# Reading a minibinder's interface with a CBS domain-containing protein

The starting design is a 69-residue minibinder that lays two helices against its target, a CBS domain-containing protein from Bacteroidota. The target sequence may represent just one domain.

Target: MLTVKNVLESKAKPFNTVTPDTLVIDALNLLSSVNLSYLVVMQDQNYQGVFSERDYSRNVILKGRASNSTKVKEVMTTDLPIVGFNDTVEYCMQLMNSHKIRYLLAYDENKSFAGIITIHDLLRQVINNREGIFNSSVAQELINNDESGKIY

Starting binder: SDERRRRFERLTRRLAEMIPQITKYLEETGDADFVKLLTEALIHIFKDEVSEEVIEKLREVLEEAERML

Predicted structure:
């Protein structure tokens, strides 16, 4: 049974970070350059939150804020559910589905921040484990298109 | 925009192609727990990104899986 630890190890790269005082415009430029839909907000190696394009849409654009004068700490998400390394992929999917969320916060056995689990990470794992039943190119296209955020 | 419309149509077609595969998997394996999780996630991700017709087909598969549980 695949776990949070397996998912994080398969991602190959560390998460991309900004500081709480980073301006939203700078965070958006970074998101565009790395083709990801979220950044981890860190202060002195301590997890503070997640800034995503959904945070930008909901908390900056819709509220009439200017991205060149708003800091990520003012609009970031800080209340993601927490999972540990031994939690299963299926449990994480159930949690995301029931709470209608796309991200979980992962901590290791030492209660140190280990990363962010996305619903795309989980879908990729469960589909890949059933290779040969699903057309993997169709499934990968669906997952990759949504995960990228289509930065144009 | 034309890019968003093309994305909508492409995603709708691809998800529609996946549904028969999910149904076949459910019928051949009886793995209703997995099919429930998968279809719930697909609906969660795509309900505003693809046609409602495809979402309703996913809901039908979800209901079938739930009846097997």

The binder's first helix pairs Arg10 and Arg14 with target Glu141, while Met18 rests on target Ile127. In the following loop, Asp31 forms a salt bridge with target Arg130. The second helix runs from Phe34 and Leu38, both against target Phe134, past Ala41 on target Leu123, to His44 and Ile45 on target Ile119.

However plausible they seem, all structures and binding effects here are computed, not measured. Each mutant is built on and compared with the template, the best design so far, and its edits carry forward only if it becomes the new template. Edits always refer to the binder, and residues numbered above 69 belong to the target.

## The interface rim and the connecting loop

E40R + F46A leads to a large loss of predicted affinity. In the template, Glu40 hydrogen-bonds to target Asn97 and Phe46 lies against Leu142 and Asp146. The mutant cannot be placed reliably on the target, which could reflect the charge reversal, the missing ring or both.

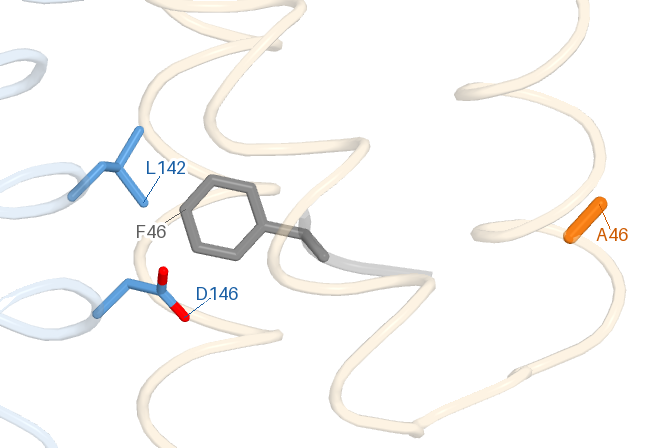
F46A overlaid on the earlier pose near target Leu142 and Asp146, with the old side chain gray, the new one orange and target residues blue. In every panel, a dashed line is a polar contact in that particular model; the text counts only contacts that most of the models share.

Modeling suggests that, upon R14V, the binder retains its affinity. Valine gives up the salt bridge to target Glu141 but still touches Val138 and Leu142, so nonpolar contact may be enough here.

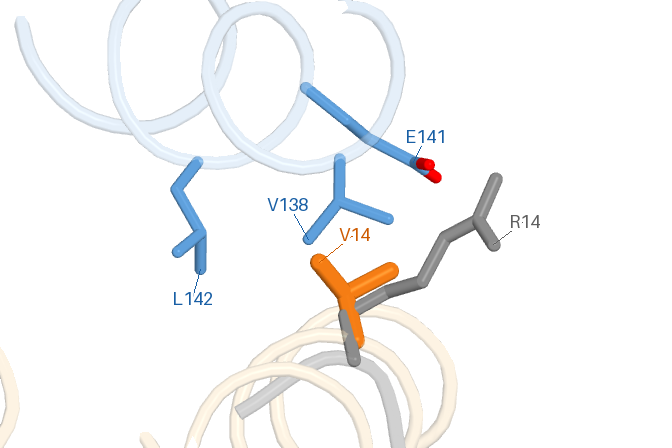
R14V with target Val138, Glu141 and Leu142.

The thing to know about D31S is that it weakens the predicted interaction. Neutral serine cannot replace the salt bridge from Asp31 to target Arg130, and no dependable bound arrangement emerges. That charge pair probably helps hold the loop against the target.

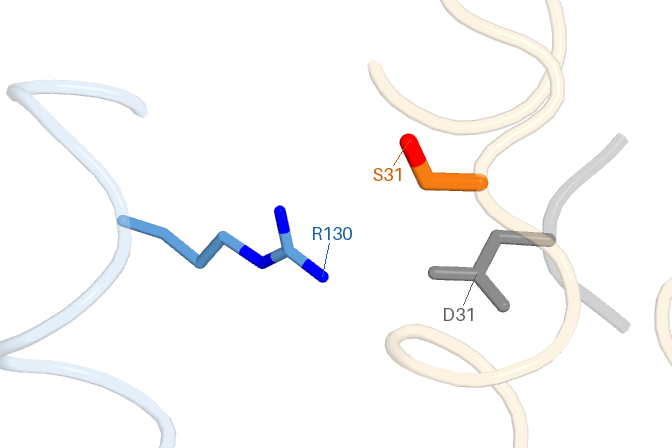
D31S beside target Arg130.

## Around target Val126 and Phe134

Carrying E3I + F34Y, the binder is predicted to bind more strongly, and it becomes the new template. Tyr34 keeps the ring's contacts with target Val126 and Arg130 and adds a hydrogen bond to the Val126 backbone. Binder Leu38 and Leu42 also settle against Val126 and Leu123, respectively. Position 3 only grazes the target before and after, so the new hydroxyl is the likelier explanation, although neither edit is tested alone.

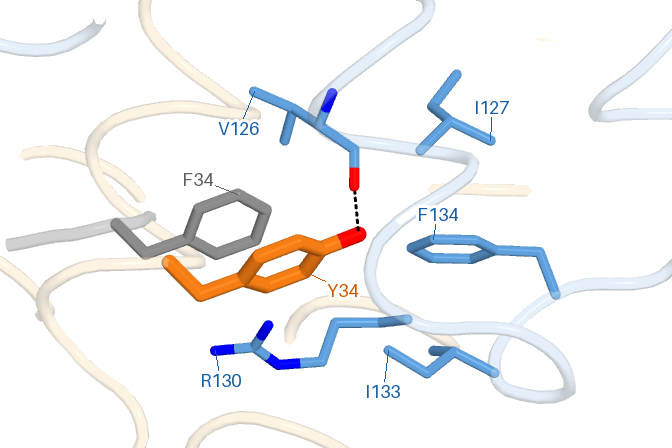
F34Y among target Val126, Ile127, Arg130, Ile133 and Phe134.

R4K + L38G brings a steep drop in predicted affinity. Arg4 lies against target Tyr152 in the template, and Leu38 covers Val126 and Phe134; the mutant has no convincing placement. Lysine preserves the charge, whereas glycine removes a hydrophobic side chain and tends to loosen helices, making it the stronger suspect.

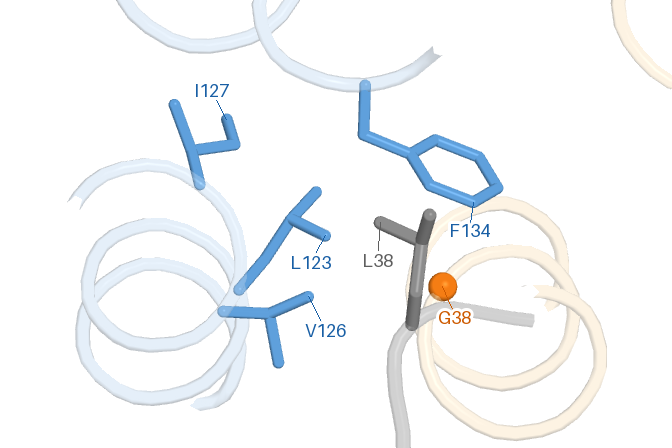
L38G with target Leu123, Val126, Ile127 and Phe134.

## Target Leu123 and the C-terminal tail

Modeling suggests that the binder loses affinity upon Q21L + E49M. Met49 reaches target Asp146, where glutamate had no lasting contact, but Leu21 makes less contact with Phe134 than glutamine did. Binder His44 also loses a backbone hydrogen bond to Arg102. These losses may outweigh the added packing.

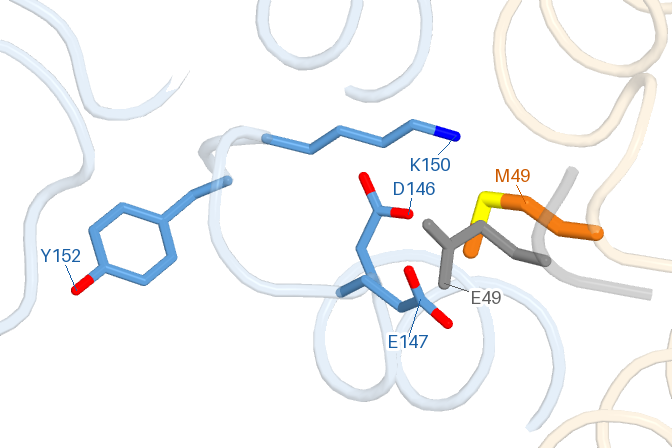
E49M near target Asp146, Glu147, Lys150 and Tyr152.

The main point about R4E + L42D is that it greatly weakens the modeled interaction. The edits replace the side chains touching target Tyr152 and Leu123, and leave the binder's position uncertain. Burying aspartate against leucine would strip water from a charge with no partner, though the charge reversal at position 4 may contribute too.

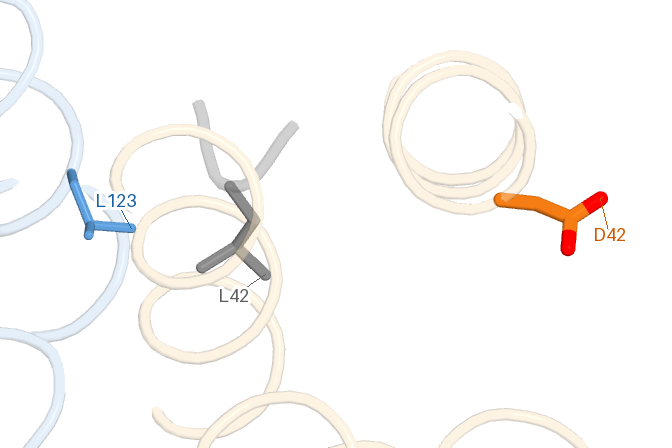
L42D overlaid on the earlier pose beside target Leu123.

With R7F + L42I, the binder is expected to be weaker than the template. Phe7 finds target Lys150, where arginine only brushed Asn145, but Ile42 nearly loses touch with Leu123. Isoleucine branches closer to the backbone than leucine and may fit this spot poorly, although the two edits cannot be separated.

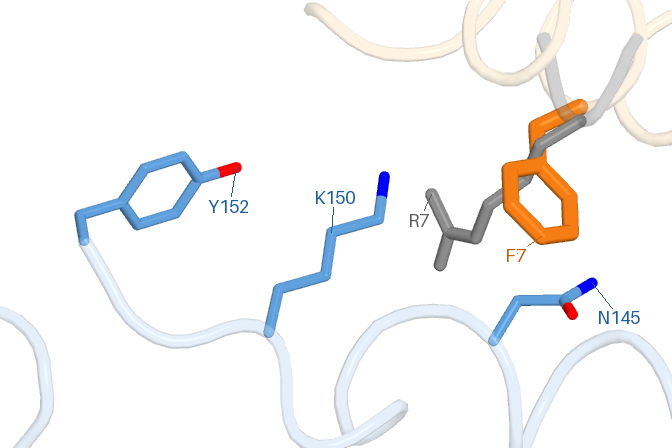
R7F with target Asn145, Lys150 and Tyr152.

R4H + E49D yields about the same predicted affinity. His4 lets go of target Tyr152, and Asp49 sits near the like charge of Asp146, while binder Phe46 gains contact with that aspartate. The Arg4 contact therefore looks dispensable, which points toward positions 38 and 42 in the earlier pairs.

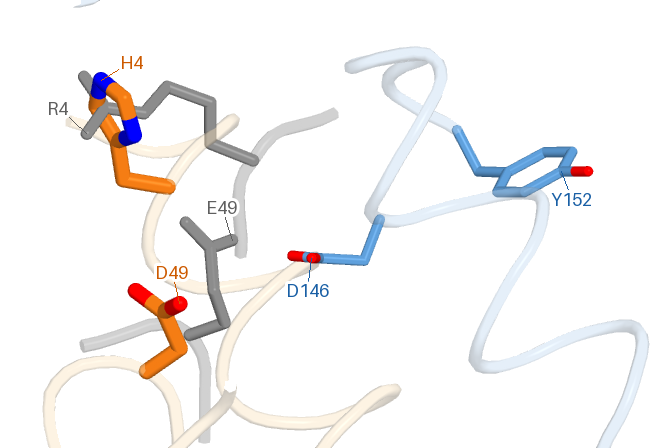
E49D and R4H with target Asp146 and Tyr152.

## The middle of the two helices

Modeling indicates a severe loss of affinity upon L38Y + E40W. In the template, Leu38 sits against target Val126 and Phe134, and Glu40 against Met93. Two bulky rings may crowd this face, but without a trustworthy model of the complex, neither can be singled out.

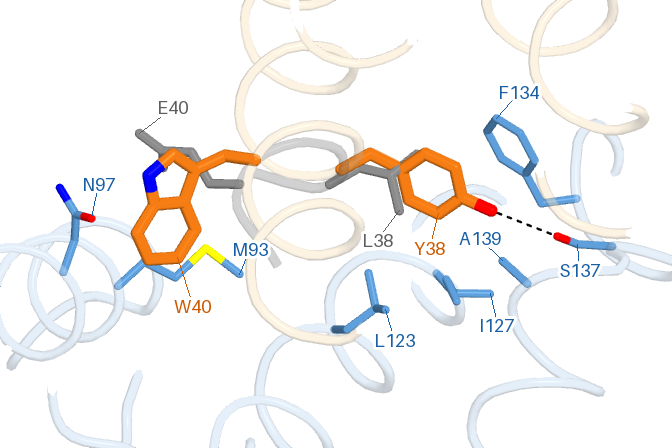
L38Y and E40W with target residues including Met93, Asn97, Ile127 and Phe134.

What stands out about R10Q + M18G is that it leaves predicted binding about the same. Gln10 trades a salt bridge with target Glu141 for a hydrogen bond, and Gly18 gives up most of methionine's contact with Ile127 and Phe134. New contacts from binder Arg7, Leu11 and Leu15 may compensate.

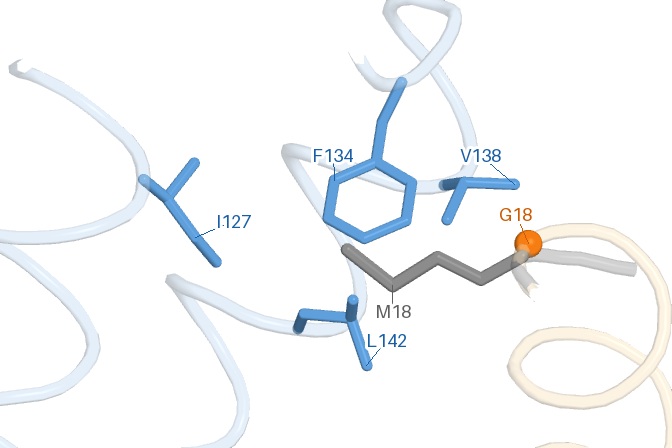
M18G with target Ile127, Phe134, Val138 and Leu142.

Carrying R7M + A41S, the binder is predicted to bind about as well as the template. Met7 leans on target Tyr152. Ser41 stays against Met93 and exchanges alanine's contact with Leu123 for a hydrogen bond to Asn97, possibly an even trade.

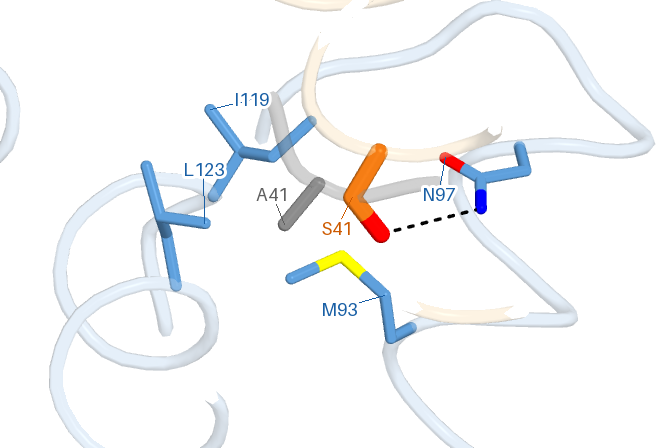
A41S among target Met93, Asn97, Ile119 and Leu123.

L38G + E40V gives a large fall in predicted affinity. Glycine again removes the side chain covering target Val126 and Phe134, valine replaces the glutamate on Met93, and no reliable complex results. All three mutants that replace Leu38 fare badly, suggesting that leucine's size suits the site, though each carries a second edit.

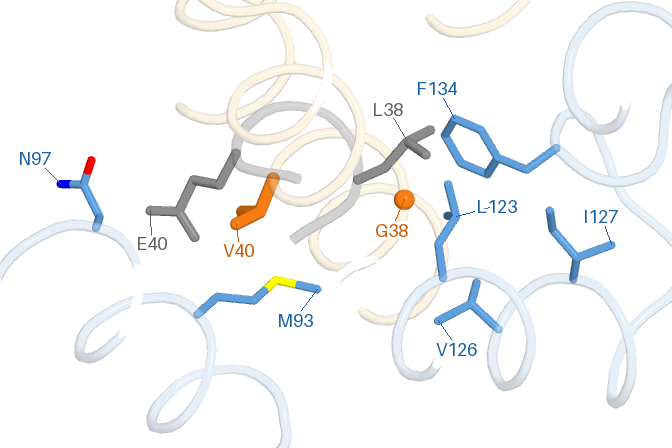
L38G and E40V with target residues including Met93, Asn97, Val126 and Phe134.

Modeling suggests that, upon M18F, the binder gains affinity, and this mutant becomes the template. Methionine touched target Ile127 and Phe134; phenylalanine spans Phe134, Val138, Ala139 and Leu142. Binder Tyr25 and Tyr34 also close in on Phe134. Since glycine was tolerated here, methionine may have contributed little, whereas a broad, rigid ring can cover this hydrophobic patch.

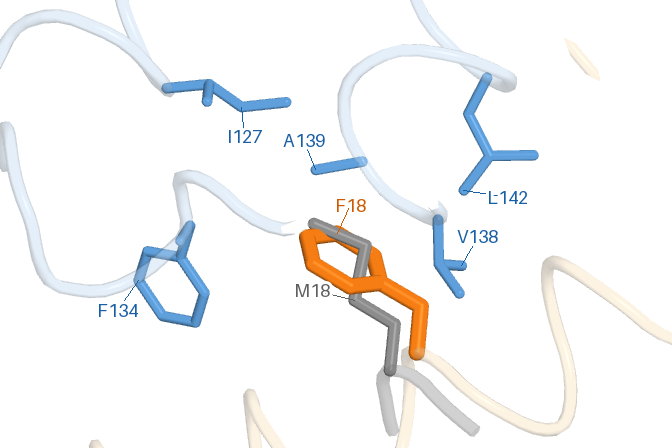
M18F with target Ile127, Phe134, Val138, Ala139 and Leu142.

The thing to know about A41I + E49K is that it greatly strengthens the predicted interaction, so both edits enter the template. Where alanine touched only target Leu123, Ile41 reaches Met93, Ile119, Leu122, Leu123 and Val126, apparently filling a hydrophobic pocket. Lys49 removes a negative charge near Asp146 and forms a salt bridge with Glu147, though it approaches the positive Arg102. Either edit could contribute.

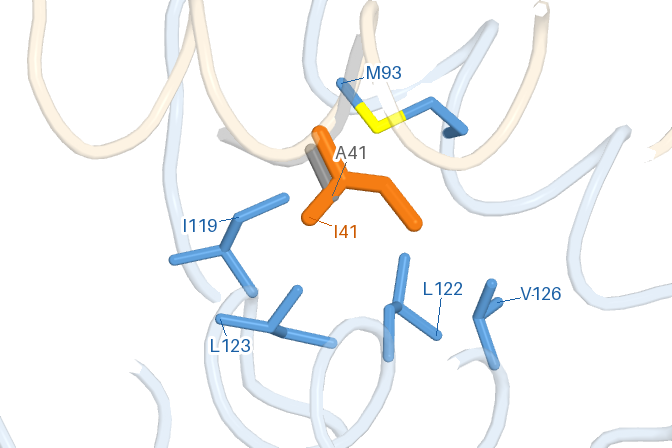
A41I among target Met93, Ile119, Leu122, Leu123 and Val126.

## Around target Arg102 and Glu141

Bearing I22F + I45S, the binder is expected to be weaker than the template. Phe22 makes fuller contact with target Phe134. Ser45 keeps the backbone hydrogen bond to Arg102 and still touches Ile119, but loses His120 and Leu123. The missing nonpolar bulk is a plausible cause, though a cost from the larger residue at 22 cannot be excluded.

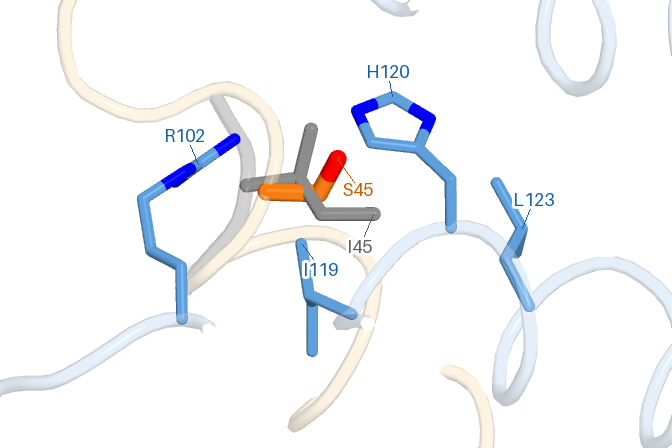
I45S with target Arg102, Ile119, His120 and Leu123.

R10F results in little change in predicted affinity. The salt bridge to target Glu141 gives way to ring contacts with Glu141 and Asn145, suggesting that this position does not need a charge.

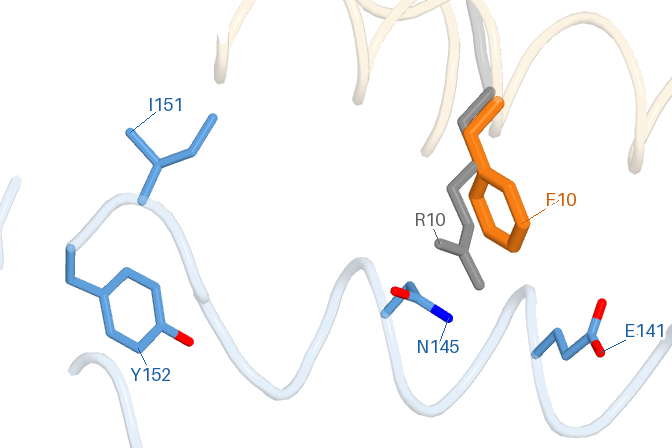
R10F near target Glu141, Asn145, Ile151 and Tyr152.

Modeling points to a sharp loss of affinity upon H44W. Histidine nestles against target Met93, Met96 and Ile119, hydrogen-bonds to Asn97 and the Ile101 backbone, and bonds through its own backbone to Arg102. Tryptophan retains only the Ile119 contact. Its larger ring probably cannot fit the geometry that this polar network requires.

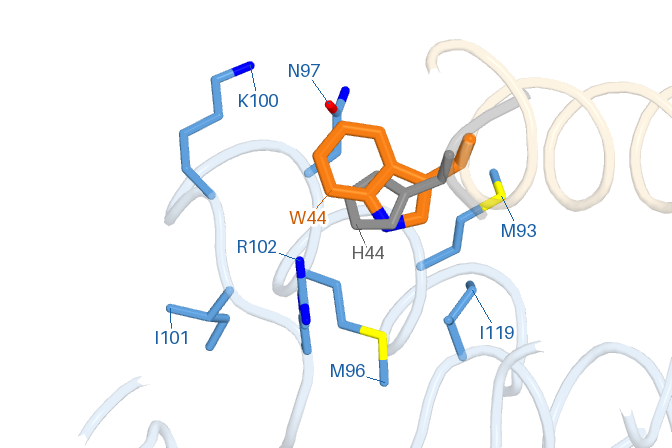
H44W with target residues including Met93, Asn97, Ile101, Arg102 and Ile119.

The point to note about R10L + K49Y is that it leaves predicted binding essentially unchanged. The salt bridges to target Glu141 and Glu147 disappear, as does the like-charge pairing with Arg102, and both new side chains only skim the target. This hints that Ile41 supplied most of the earlier gain from A41I + E49K.

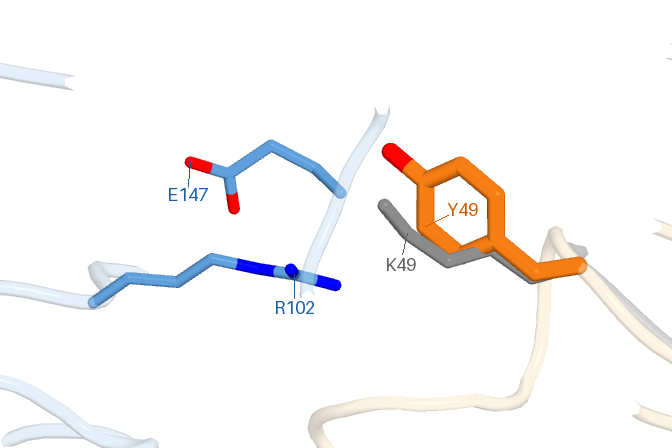
K49Y beside target Arg102 and Glu147.

## The whole interface

The best design overall carries E3I + M18F + F34Y + A41I + E49K. It is predicted to bind far better than the starting design, with a confidently modeled interface.

Final binder: SDIRRRRFERLTRRLAEFIPQITKYLEETGDADYVKLLTEILIHIFKDKVSEEVIEKLREVLEEAERML

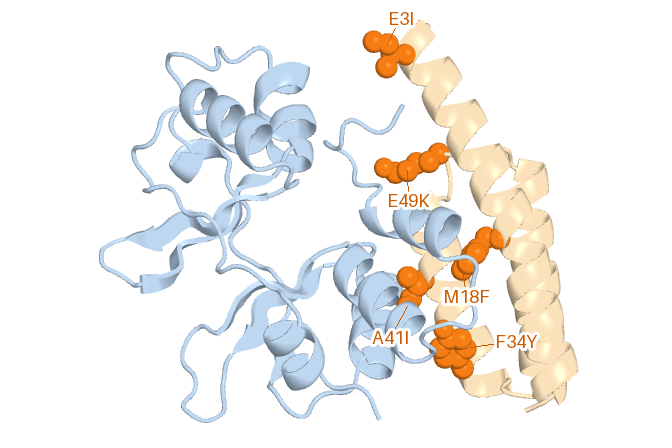
The final complex, with the target pale blue, the binder pale orange and side chains that differ from the start as orange spheres.

The predictions favor a closely fitted hydrophobic face on the binder: phenylalanine at 18 over the target's Phe134 to Leu142 patch and, judging from paired edits, isoleucine at 41 between Met93 and Leu123, leucines at 38 and 42, and isoleucine at 45. Around that face, they favor specific polar contacts: Asp31 with target Arg130, His44 with Asn97 and the Ile101 backbone, and probably Tyr34 with the Val126 backbone.

Binder positions 4, 7, 10, 14 and 49 each accept some substitution with little predicted effect, so a salt bridge in a model is not necessarily an important one. The changes to avoid, by these predictions, are removing the charge at 31, putting a bulky ring at 44, shrinking or enlarging Leu38, and placing charged or small polar side chains at 42 and 45.